The target was a DUF4258 domain-containing protein from Pseudomonadota, possibly a single domain of a longer chain. The binder was a helical minibinder of 93 residues.

Target sequence: MSNIVALDLTCANAKQLIAEIAKDSARVFYTTHAEKRMKERKITRSQVQRCLLHGKITEGPYRDIHGKWCLTLETFSAGEPVAVVAALDKDSDGSMIIIITSY

Starting binder sequence: NNYEGLSPEERERARRIRLERNGASIALEAAIRRNGVFTARILRLLREVERARTPRQGIRALRRLLPKVSPPVRPAVEDYIEFFEEVLAEMQQ

Co-folded model of the target and the binder:
């Protein structure tokens, strides 16, 4: 079974795309659910942005039933482990990231 | 033919609503994916929610979905219902 090579290429492309979009915080949308979880767990938007820029993909990328790319990123930096469930979307101004939840 | 476009506030509200809807839909699908399988009935109801043209249509489809998903999925269905209920409340202002 050699699915690992294909997944690595998909993960590498997805990670690069997420990091590129996340450089502009206006392109990152936090859902109400995500904000509730961040408040409960004391996770800041800075921590989420760091995870988007530097985290590892631990789930996905996969397409949802509507064709949107979804994934989970995690950062394991000292003292602040953060997981972010995110999806790729678009609006009239271009590509966006939707933050589904964080823990 | 007297459309001037939405004000910045109206445009931002519409964008927020669309992105929240997309987020609720994705969260529900992720919950189903982690806790079961996409049956034909579940997929049909999910498409009905996607195609809903009013919040009430969305709520009706989601309420029919509730008994068809496993207990761990139900909070994501309820969150999506709450989204539509908030949109209804905003429409009355």
């Amino acid at each position: 079974m050699s699915n690992i090579v294909a997944l690595d290429l998909t993960c590498a492309n997805a990670k690069q795309l997420i990091a590129e979009i996340a450089k502009d915080s206006a392109r990152v949308f936090y859902t109400t659910h995500a904000e509730k979880r961040m408040k409960e767990r004391k996770i800041t938007r800075s921590q989420v942005q760091r995870c988007l820029l530097h985290g590892k993909i631990t789930e996905g990328p996969y397409r949802d039933i509507h064709g949107k790319w979804c994934l989970t990123l995690e950062t394991f930096s000292a003292g602040e482990p953060v997981a972010v469930v995110a999806a790729l979307d678009k609006d009239s101004d271009g590509s966006m990231i939707i933050i589904i939840t964080s823990y | 033919n007297n459309y001037e476009g939405l004000s910045p506030e109206e445009r931002e509200r519409a964008r927020r609503i669309r992105l929240e809807r997309n987020g609720a839909s994705i969260a529900l699908e992720a919950a189903i994916r982690r806790n079961g399988v996409f049956t034909a009935r579940i997929l049909r109801l999910l498409r009905e929610v996607e195609r809903a043209r009013t919040p009430r249509q969305g709520i009706r489809a989601l309420r029919r979905l509730l008994p068809k998903v496993s207990p761990p999925v139900r909070p994501a269905v309820e969150d999506y219902i709450e989204f539509f209920e908030e949109v209804l409340a905003e429409m009355q202002q």

The site on the target combined hydrophobic strand residues (F29, M96, I98, I100), a strand and loop running from Y62 to H66, and a helix bearing T32, H33, K36 and R37. The binder met it mainly through helix 1, with additions from helices 2 and 4.

Every structure and binding outcome here was computed, and none was measured. Each candidate was made from, and compared with, the baseline, meaning the best design up to that point. All mutations were in the binder.

## Candidate 1: L19F and I26T

With L19F and I26T, both in helix 1, predicted affinity rose. L19 had packed against the target's F29, M96 and I98, and the phenylalanine traded M96 for Y30 and T31. At binder position 26, threonine gave up isoleucine's contacts with the target's C70 and A87, kept I100 and hydrogen-bonded to D64.

A broader hydrophobic side chain and a new polar anchor were both plausible contributors, though their effects could not be separated. This candidate became the baseline.

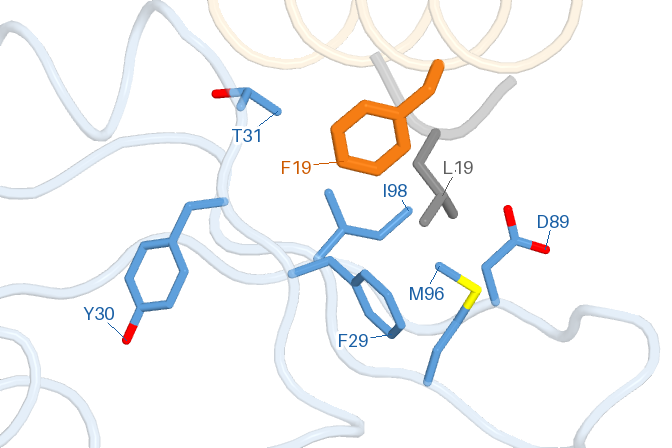
L19F is shown with the old side chain in gray, the new one in orange, and target residues including F29, Y30, T31 and I98 in blue. The close-ups each come from a single predicted structure, whose polar contacts are dashed; some don't hold up in repeat predictions, and the text doesn't count them.

## Candidate 2: R18Y

R18Y, in helix 1, left predicted affinity essentially unchanged. The arginine had no consistent partner in the baseline, whereas tyrosine hydrogen-bonded to the target's K68 and lay against D89. The binder's R15 gained a salt bridge to target D91, but its F19 lost target Y30 and T31. Gains and losses may have cancelled, and the baseline stayed.

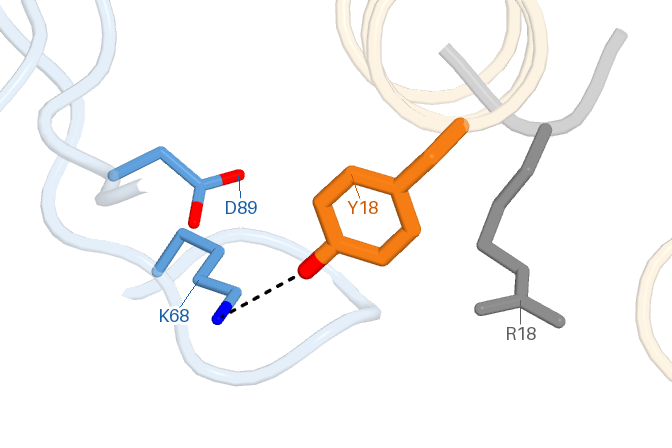
R18Y is shown beside target residues K68 and D89.

## Candidate 3: N22F and R33W

The helix 1 pair N22F and R33W was predicted to impair binding severely. The binder's N22 had rested on target H66, and its R33 on target E59 and Y62. With aromatic rings at both positions, no reliable binding pose emerged. Crowding was one possible cause, but neither mutation could be singled out.

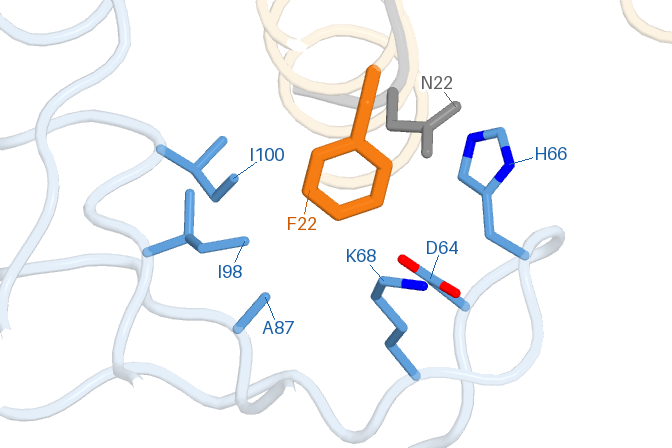
N22F is shown among target residues including D64, H66 and K68.

## Candidate 4: E20P and R34I

Predicted affinity fell sharply when E20P and R34I were introduced into helix 1. E20 had hydrogen-bonded to both the side chain and backbone of the target's T32, and R34 to the target's Y103. Neither new side chain can form such bonds, and proline also tends to disrupt helices. The complex could not be modelled with confidence.

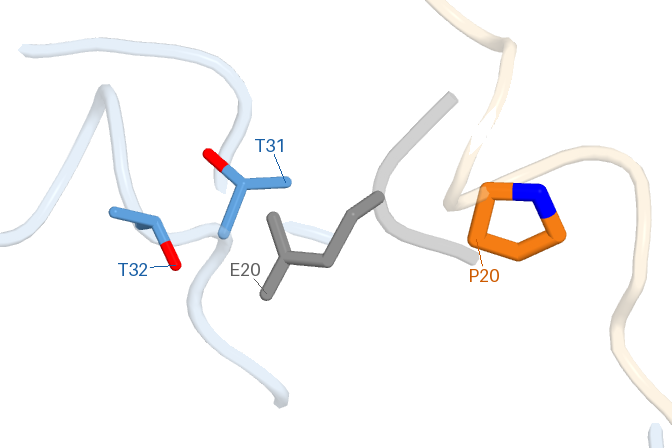
E20P is shown near target T31 and T32, with the variant laid onto the earlier design's pose.

## Candidate 5: R34W and D79A

Combining R34W in helix 1 with D79A in helix 4 was computed to be strongly unfavorable. Tryptophan only grazed the target's E74 and Y103, losing arginine's hydrogen bond to the latter. D79 had formed a hydrogen bond with target H33 and a salt bridge with target K36, and alanine kept neither. The binder's A27 also left H33, suggesting a looser hold on the target helix.

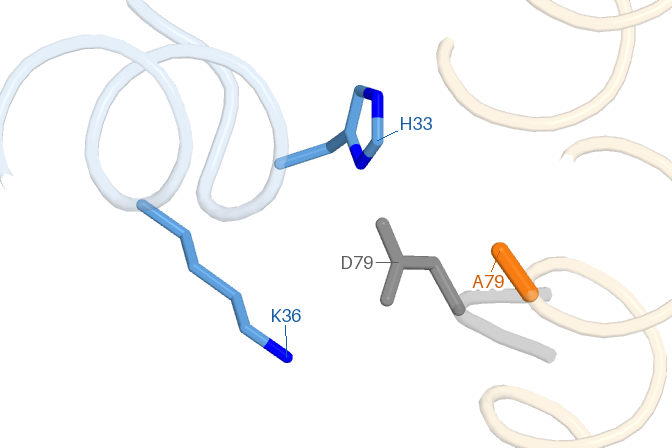
D79A is shown with target residues H33 and K36.

## Candidate 6: F19S and R34Y

F19S with R34Y, both in helix 1, caused a large decrease in predicted affinity. No dependable pose remained, so any explanation had to come from the old contacts. Serine was probably too small and polar to replace F19 against the target's F29 and I98, and the binder had also lost the arginine that bonded to target Y103.

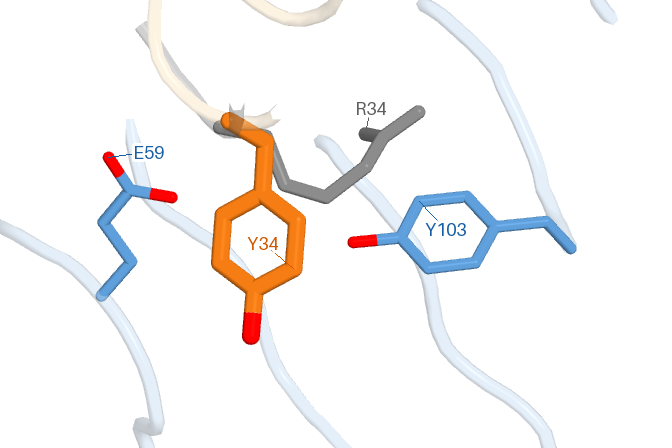
R34Y is shown near target E59 and Y103, with the variant laid onto the earlier design's pose.

## Candidate 7: E20T and N22L

For E20T and N22L in helix 1, predicted affinity dropped steeply. The binder's placement became uncertain. Threonine is shorter than glutamate and uncharged, so it may have failed to reproduce the bonds to target T32. Leucine meanwhile replaced a polar amide beside target H66, and either change could have been responsible.

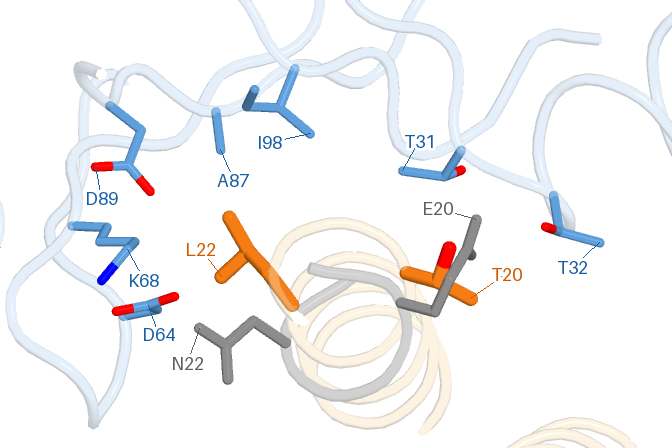
N22L and E20T are shown with target residues including T31, T32, D64 and K68.

## Candidate 8: E29N

On its own, E29N in helix 1 was predicted to impair binding. Glutamate had packed on the target's D64 and hydrogen-bonded to the backbone of I65, while asparagine merely touched I65. A new salt bridge from binder R33 to target E59 did not compensate. Glutamate's reach and backbone bond apparently outweighed any cost of placing an acid near D64.

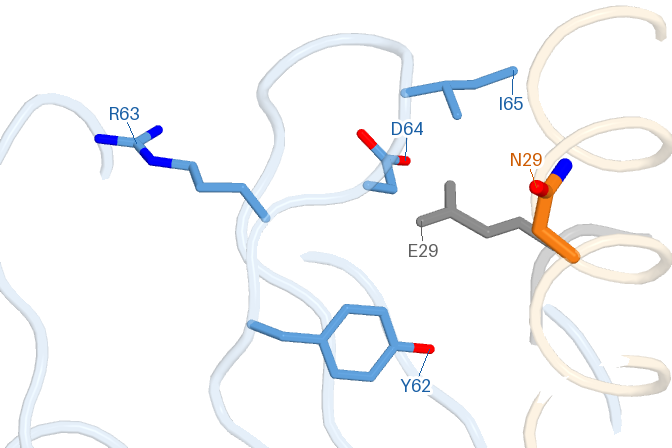
E29N is shown beside the target stretch from Y62 to I65.

## Candidate 9: T26H and E50F

Predicted affinity decreased with T26H in helix 1 and E50F in helix 2. Histidine kept the hydrogen bond to target D64 and additionally touched K68, C70 and A87. Phenylalanine packed on target H66, which glutamate had only brushed.

Elsewhere, the binder's N22 lost target H66, and its F19 lost target Y30 and T31. The rings may have shifted the fit, a reminder that extra contacts at a mutated position need not improve the whole interface.

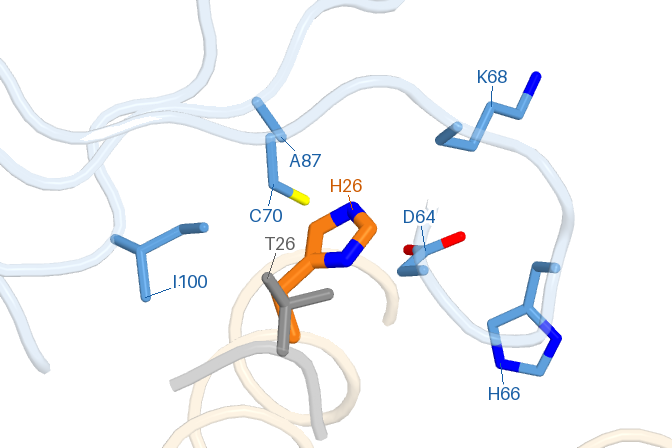
T26H is shown among target residues including D64, K68, C70, A87 and I100.

## Candidate 10: R33K and D79F

R33K in helix 1, together with D79F in helix 4, was computed to be highly unfavorable. Lysine preserved the charge but scarcely reached the target's Y62 and lost E59. Phenylalanine still lay against target H33, without aspartate's hydrogen bond or its salt bridge to K36. New salt bridges from binder R15 and R18 to target D91 and D89 did not offset these losses.

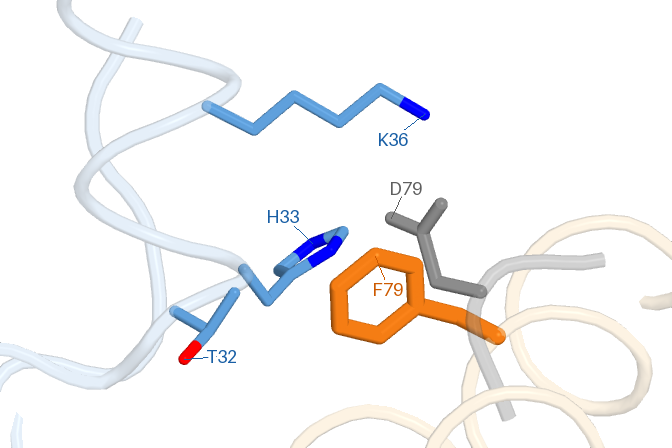
D79F is shown with target residues T32, H33 and K36.

## Candidate 11: A76S

The helix 4 mutation A76S was computed to be roughly neutral. Alanine had been in marginal contact with the target's H33, and serine found no lasting partner. A small change at the rim of the interface seemed to matter little, and the baseline from candidate 1 remained.

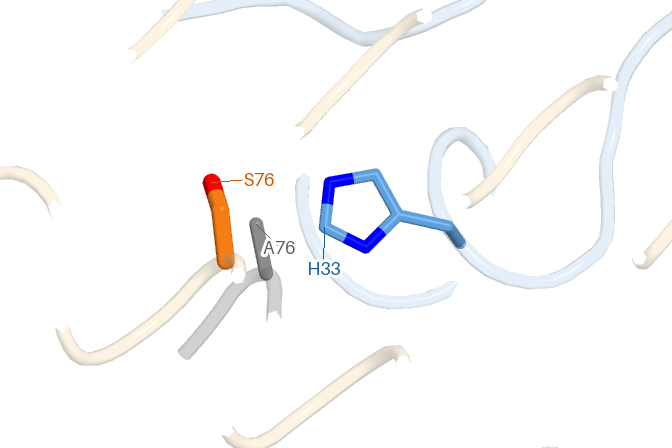
A76S is shown near target residue H33.

## Candidate 12: I32L and E50M

I32L in helix 1 and E50M in helix 2 were together predicted to improve binding. Binder position 32 made no persistent target contact before or after. Methionine packed on the target's I65 and H66, which glutamate had hardly touched. The binder's L46 also settled on I65 and its N22 backbone bonded to H66, although hydrogen bonds from binder S25 and R34 were lost.

A flexible hydrophobic side chain plausibly suited this loop, but leucine's greater helix propensity could also have helped. Both mutations entered the baseline.

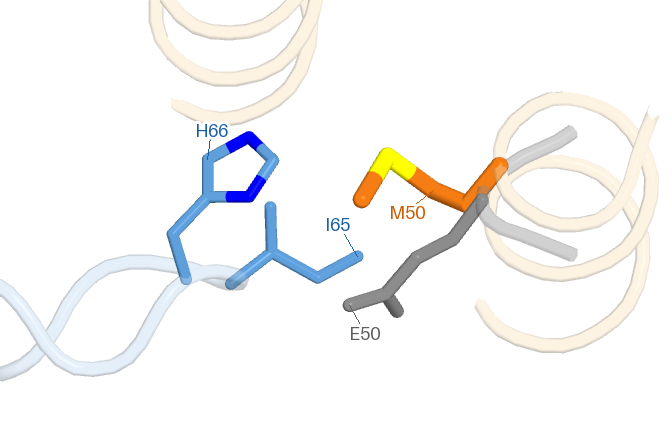
E50M is shown against target residues I65 and H66.

## Candidate 13: T26F and R34T

A steep fall in predicted affinity followed T26F and R34T in helix 1. No convincing pose was found. Phenylalanine added bulk and could not supply threonine's hydrogen bond to target D64, while the short threonine at binder position 34 was unlikely to reach target Y103 as arginine had.

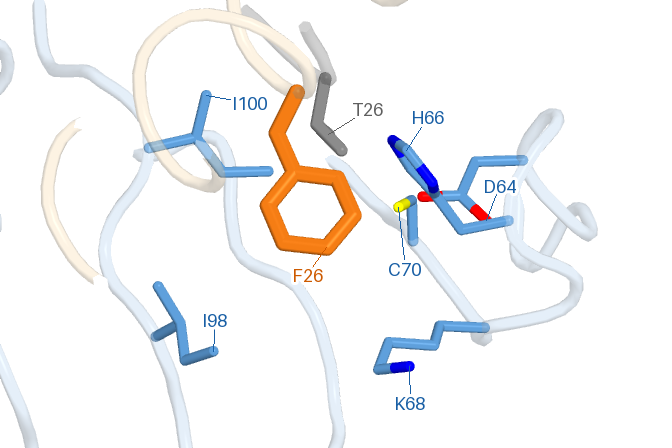
T26F is shown among target residues including D64, C70 and I100.

## Candidate 14: R18Y

When R18Y was tried again on the newer baseline, predicted affinity increased. Tyrosine only skimmed the target's K68 and D89, where arginine had held no stable contact. As in candidate 2, binder R15 gained a salt bridge to target D91, and binder F19 lost target Y30 and T31.

The contacts did not explain the different outcome, which suggested that a mutation's value can depend on its background. R18Y was carried forward.

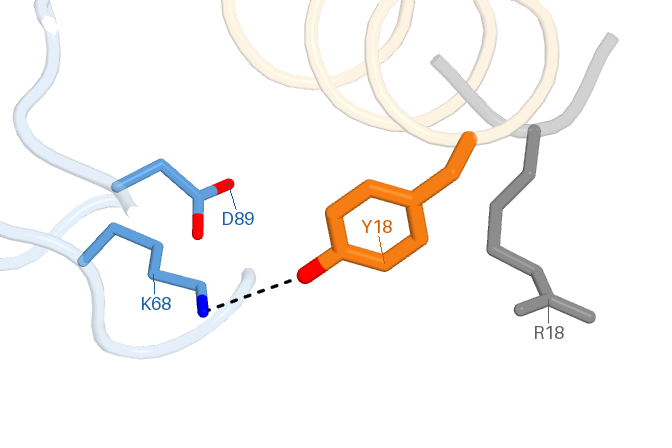
R18Y is shown on the newer baseline with target residues K68 and D89.

## Candidate 15: E20R and E29R

The helix 1 charge reversals E20R and E29R were predicted to impair binding greatly. The glutamates had hydrogen-bonded to the target backbone at T32 and I65, respectively. Carboxylates can accept bonds from backbone NH groups, whereas arginine's side chain is a donor. Losing both anchors could explain why no trustworthy pose was obtained.

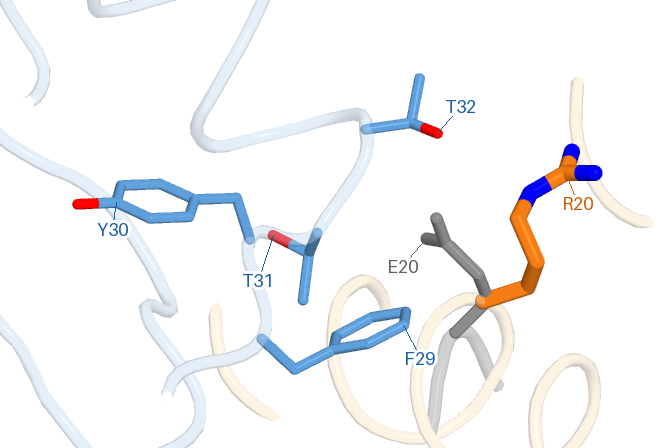
E20R is shown near target residues F29 to T32, with the variant laid onto the earlier design's pose.

## Candidate 16: E20D and D79N

E20D in helix 1 and D79N in helix 4 lowered predicted affinity substantially. The shorter acid at binder position 20 kept its bonds to target T32 but no longer packed on F29. Asparagine at binder position 79 still bonded to target H33 but lost the salt bridges to K36 and R37. Even with those hydrogen bonds preserved, length at one position or charge at the other appeared to matter.

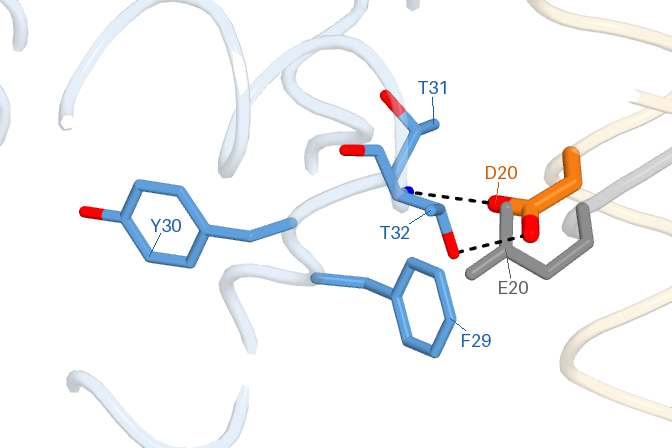
E20D is shown with target residues F29, Y30, T31 and T32.

## Candidate 17: A27L and L32M

With A27L and L32M in helix 1, predicted affinity fell a long way. Alanine had packed on the target's H33, and leucine extended to I100 and T101 as well. Binder position 32 still had no regular target partner. The binder's D79 lost its salt bridge to target K36, so the larger leucine may have wedged the surfaces apart, though an effect of methionine could not be excluded.

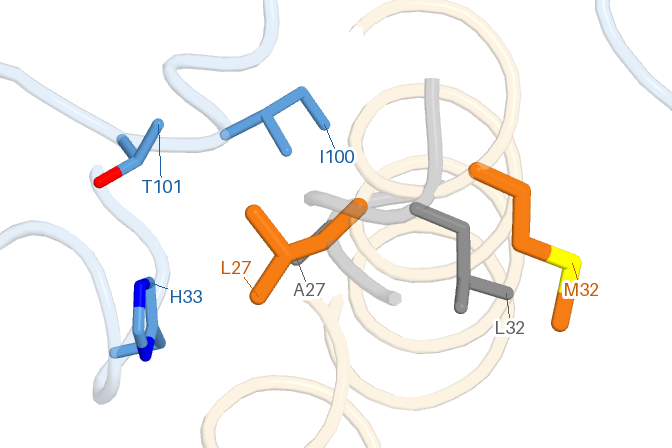
A27L and L32M are shown with target residues H33, I100 and T101.

## Candidate 18: R33N

The single helix 1 mutation R33N was computed to be very unfavorable. Arginine had packed on the target's Y62, and with asparagine the binder had no well-defined pose. A long side chain ending in a flat, charged group suits a tyrosine ring. Its loss might also have contributed to the outcomes with tryptophan and lysine here.

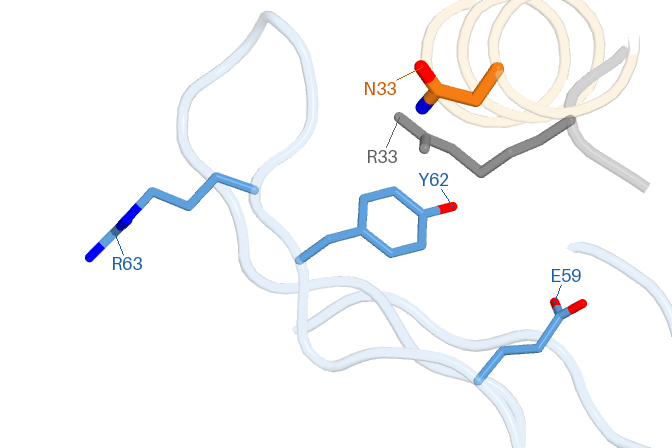
R33N is shown near target residues E59, Y62 and R63.

## Candidate 19: F19L and A76N

Predicted affinity decreased markedly with F19L in helix 1 and A76N in helix 4. Leucine retained the target's F29, M96 and I98 but lost D89. Asparagine hydrogen-bonded to target H33, which alanine had barely reached, while the binder's D79 stopped packing on that histidine. Poorer filling of the hydrophobic patch, interference at H33, or both could have been the cause.

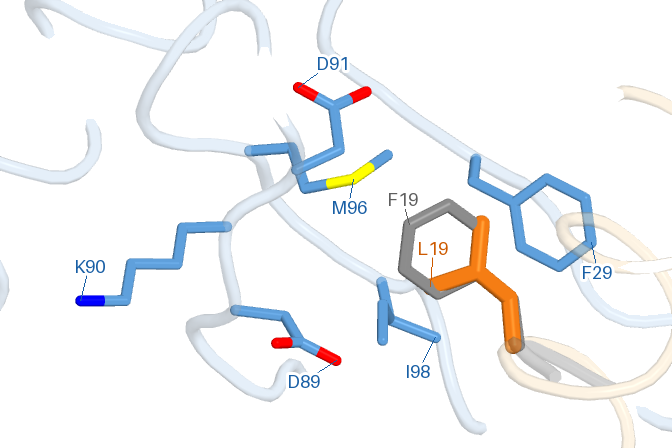
F19L is shown among target residues including F29, D89, M96 and I98.

## What the predictions favored

The best design was candidate 14, carrying R18Y, L19F, I26T, I32L and E50M. Its predicted binding was far better than that of the starting binder, and its interface was modelled with confidence.

Final binder sequence: NNYEGLSPEERERARRIYFERNGASTALEAALRRNGVFTARILRLLREVMRARTPRQGIRALRRLLPKVSPPVRPAVEDYIEFFEEVLAEMQQ

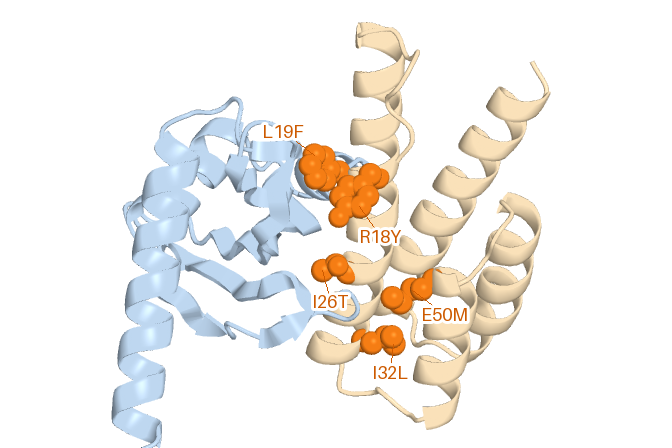
The whole final complex is shown with the target in pale blue, the binder in pale orange, and side chains that differ from the start as orange spheres.

The predictions favored a helix 1 that combined hydrophobic packing with well-placed polar groups. Binder position 19 suited phenylalanine against the target's F29, M96 and I98, and position 26 suited a small threonine bonding to target D64. Glutamates at binder positions 20 and 29 held the target backbone at T32 and I65, while arginines at 33 and 34 lay on target Y62 and Y103.

Outside that helix, the models favored the binder's flexible M50 against target I65 and H66, and its charged D79 facing target H33, K36 and R37. Tyrosine at binder position 18 was predicted to help only in the later background.

The predictions argued against shortening binder E29 or R33, each of which was tested alone. Evidence from paired mutations was less specific, but it discouraged replacing binder E20 or R34, removing the charge at 79, shrinking 19, or adding bulk at 22, 26 and 27.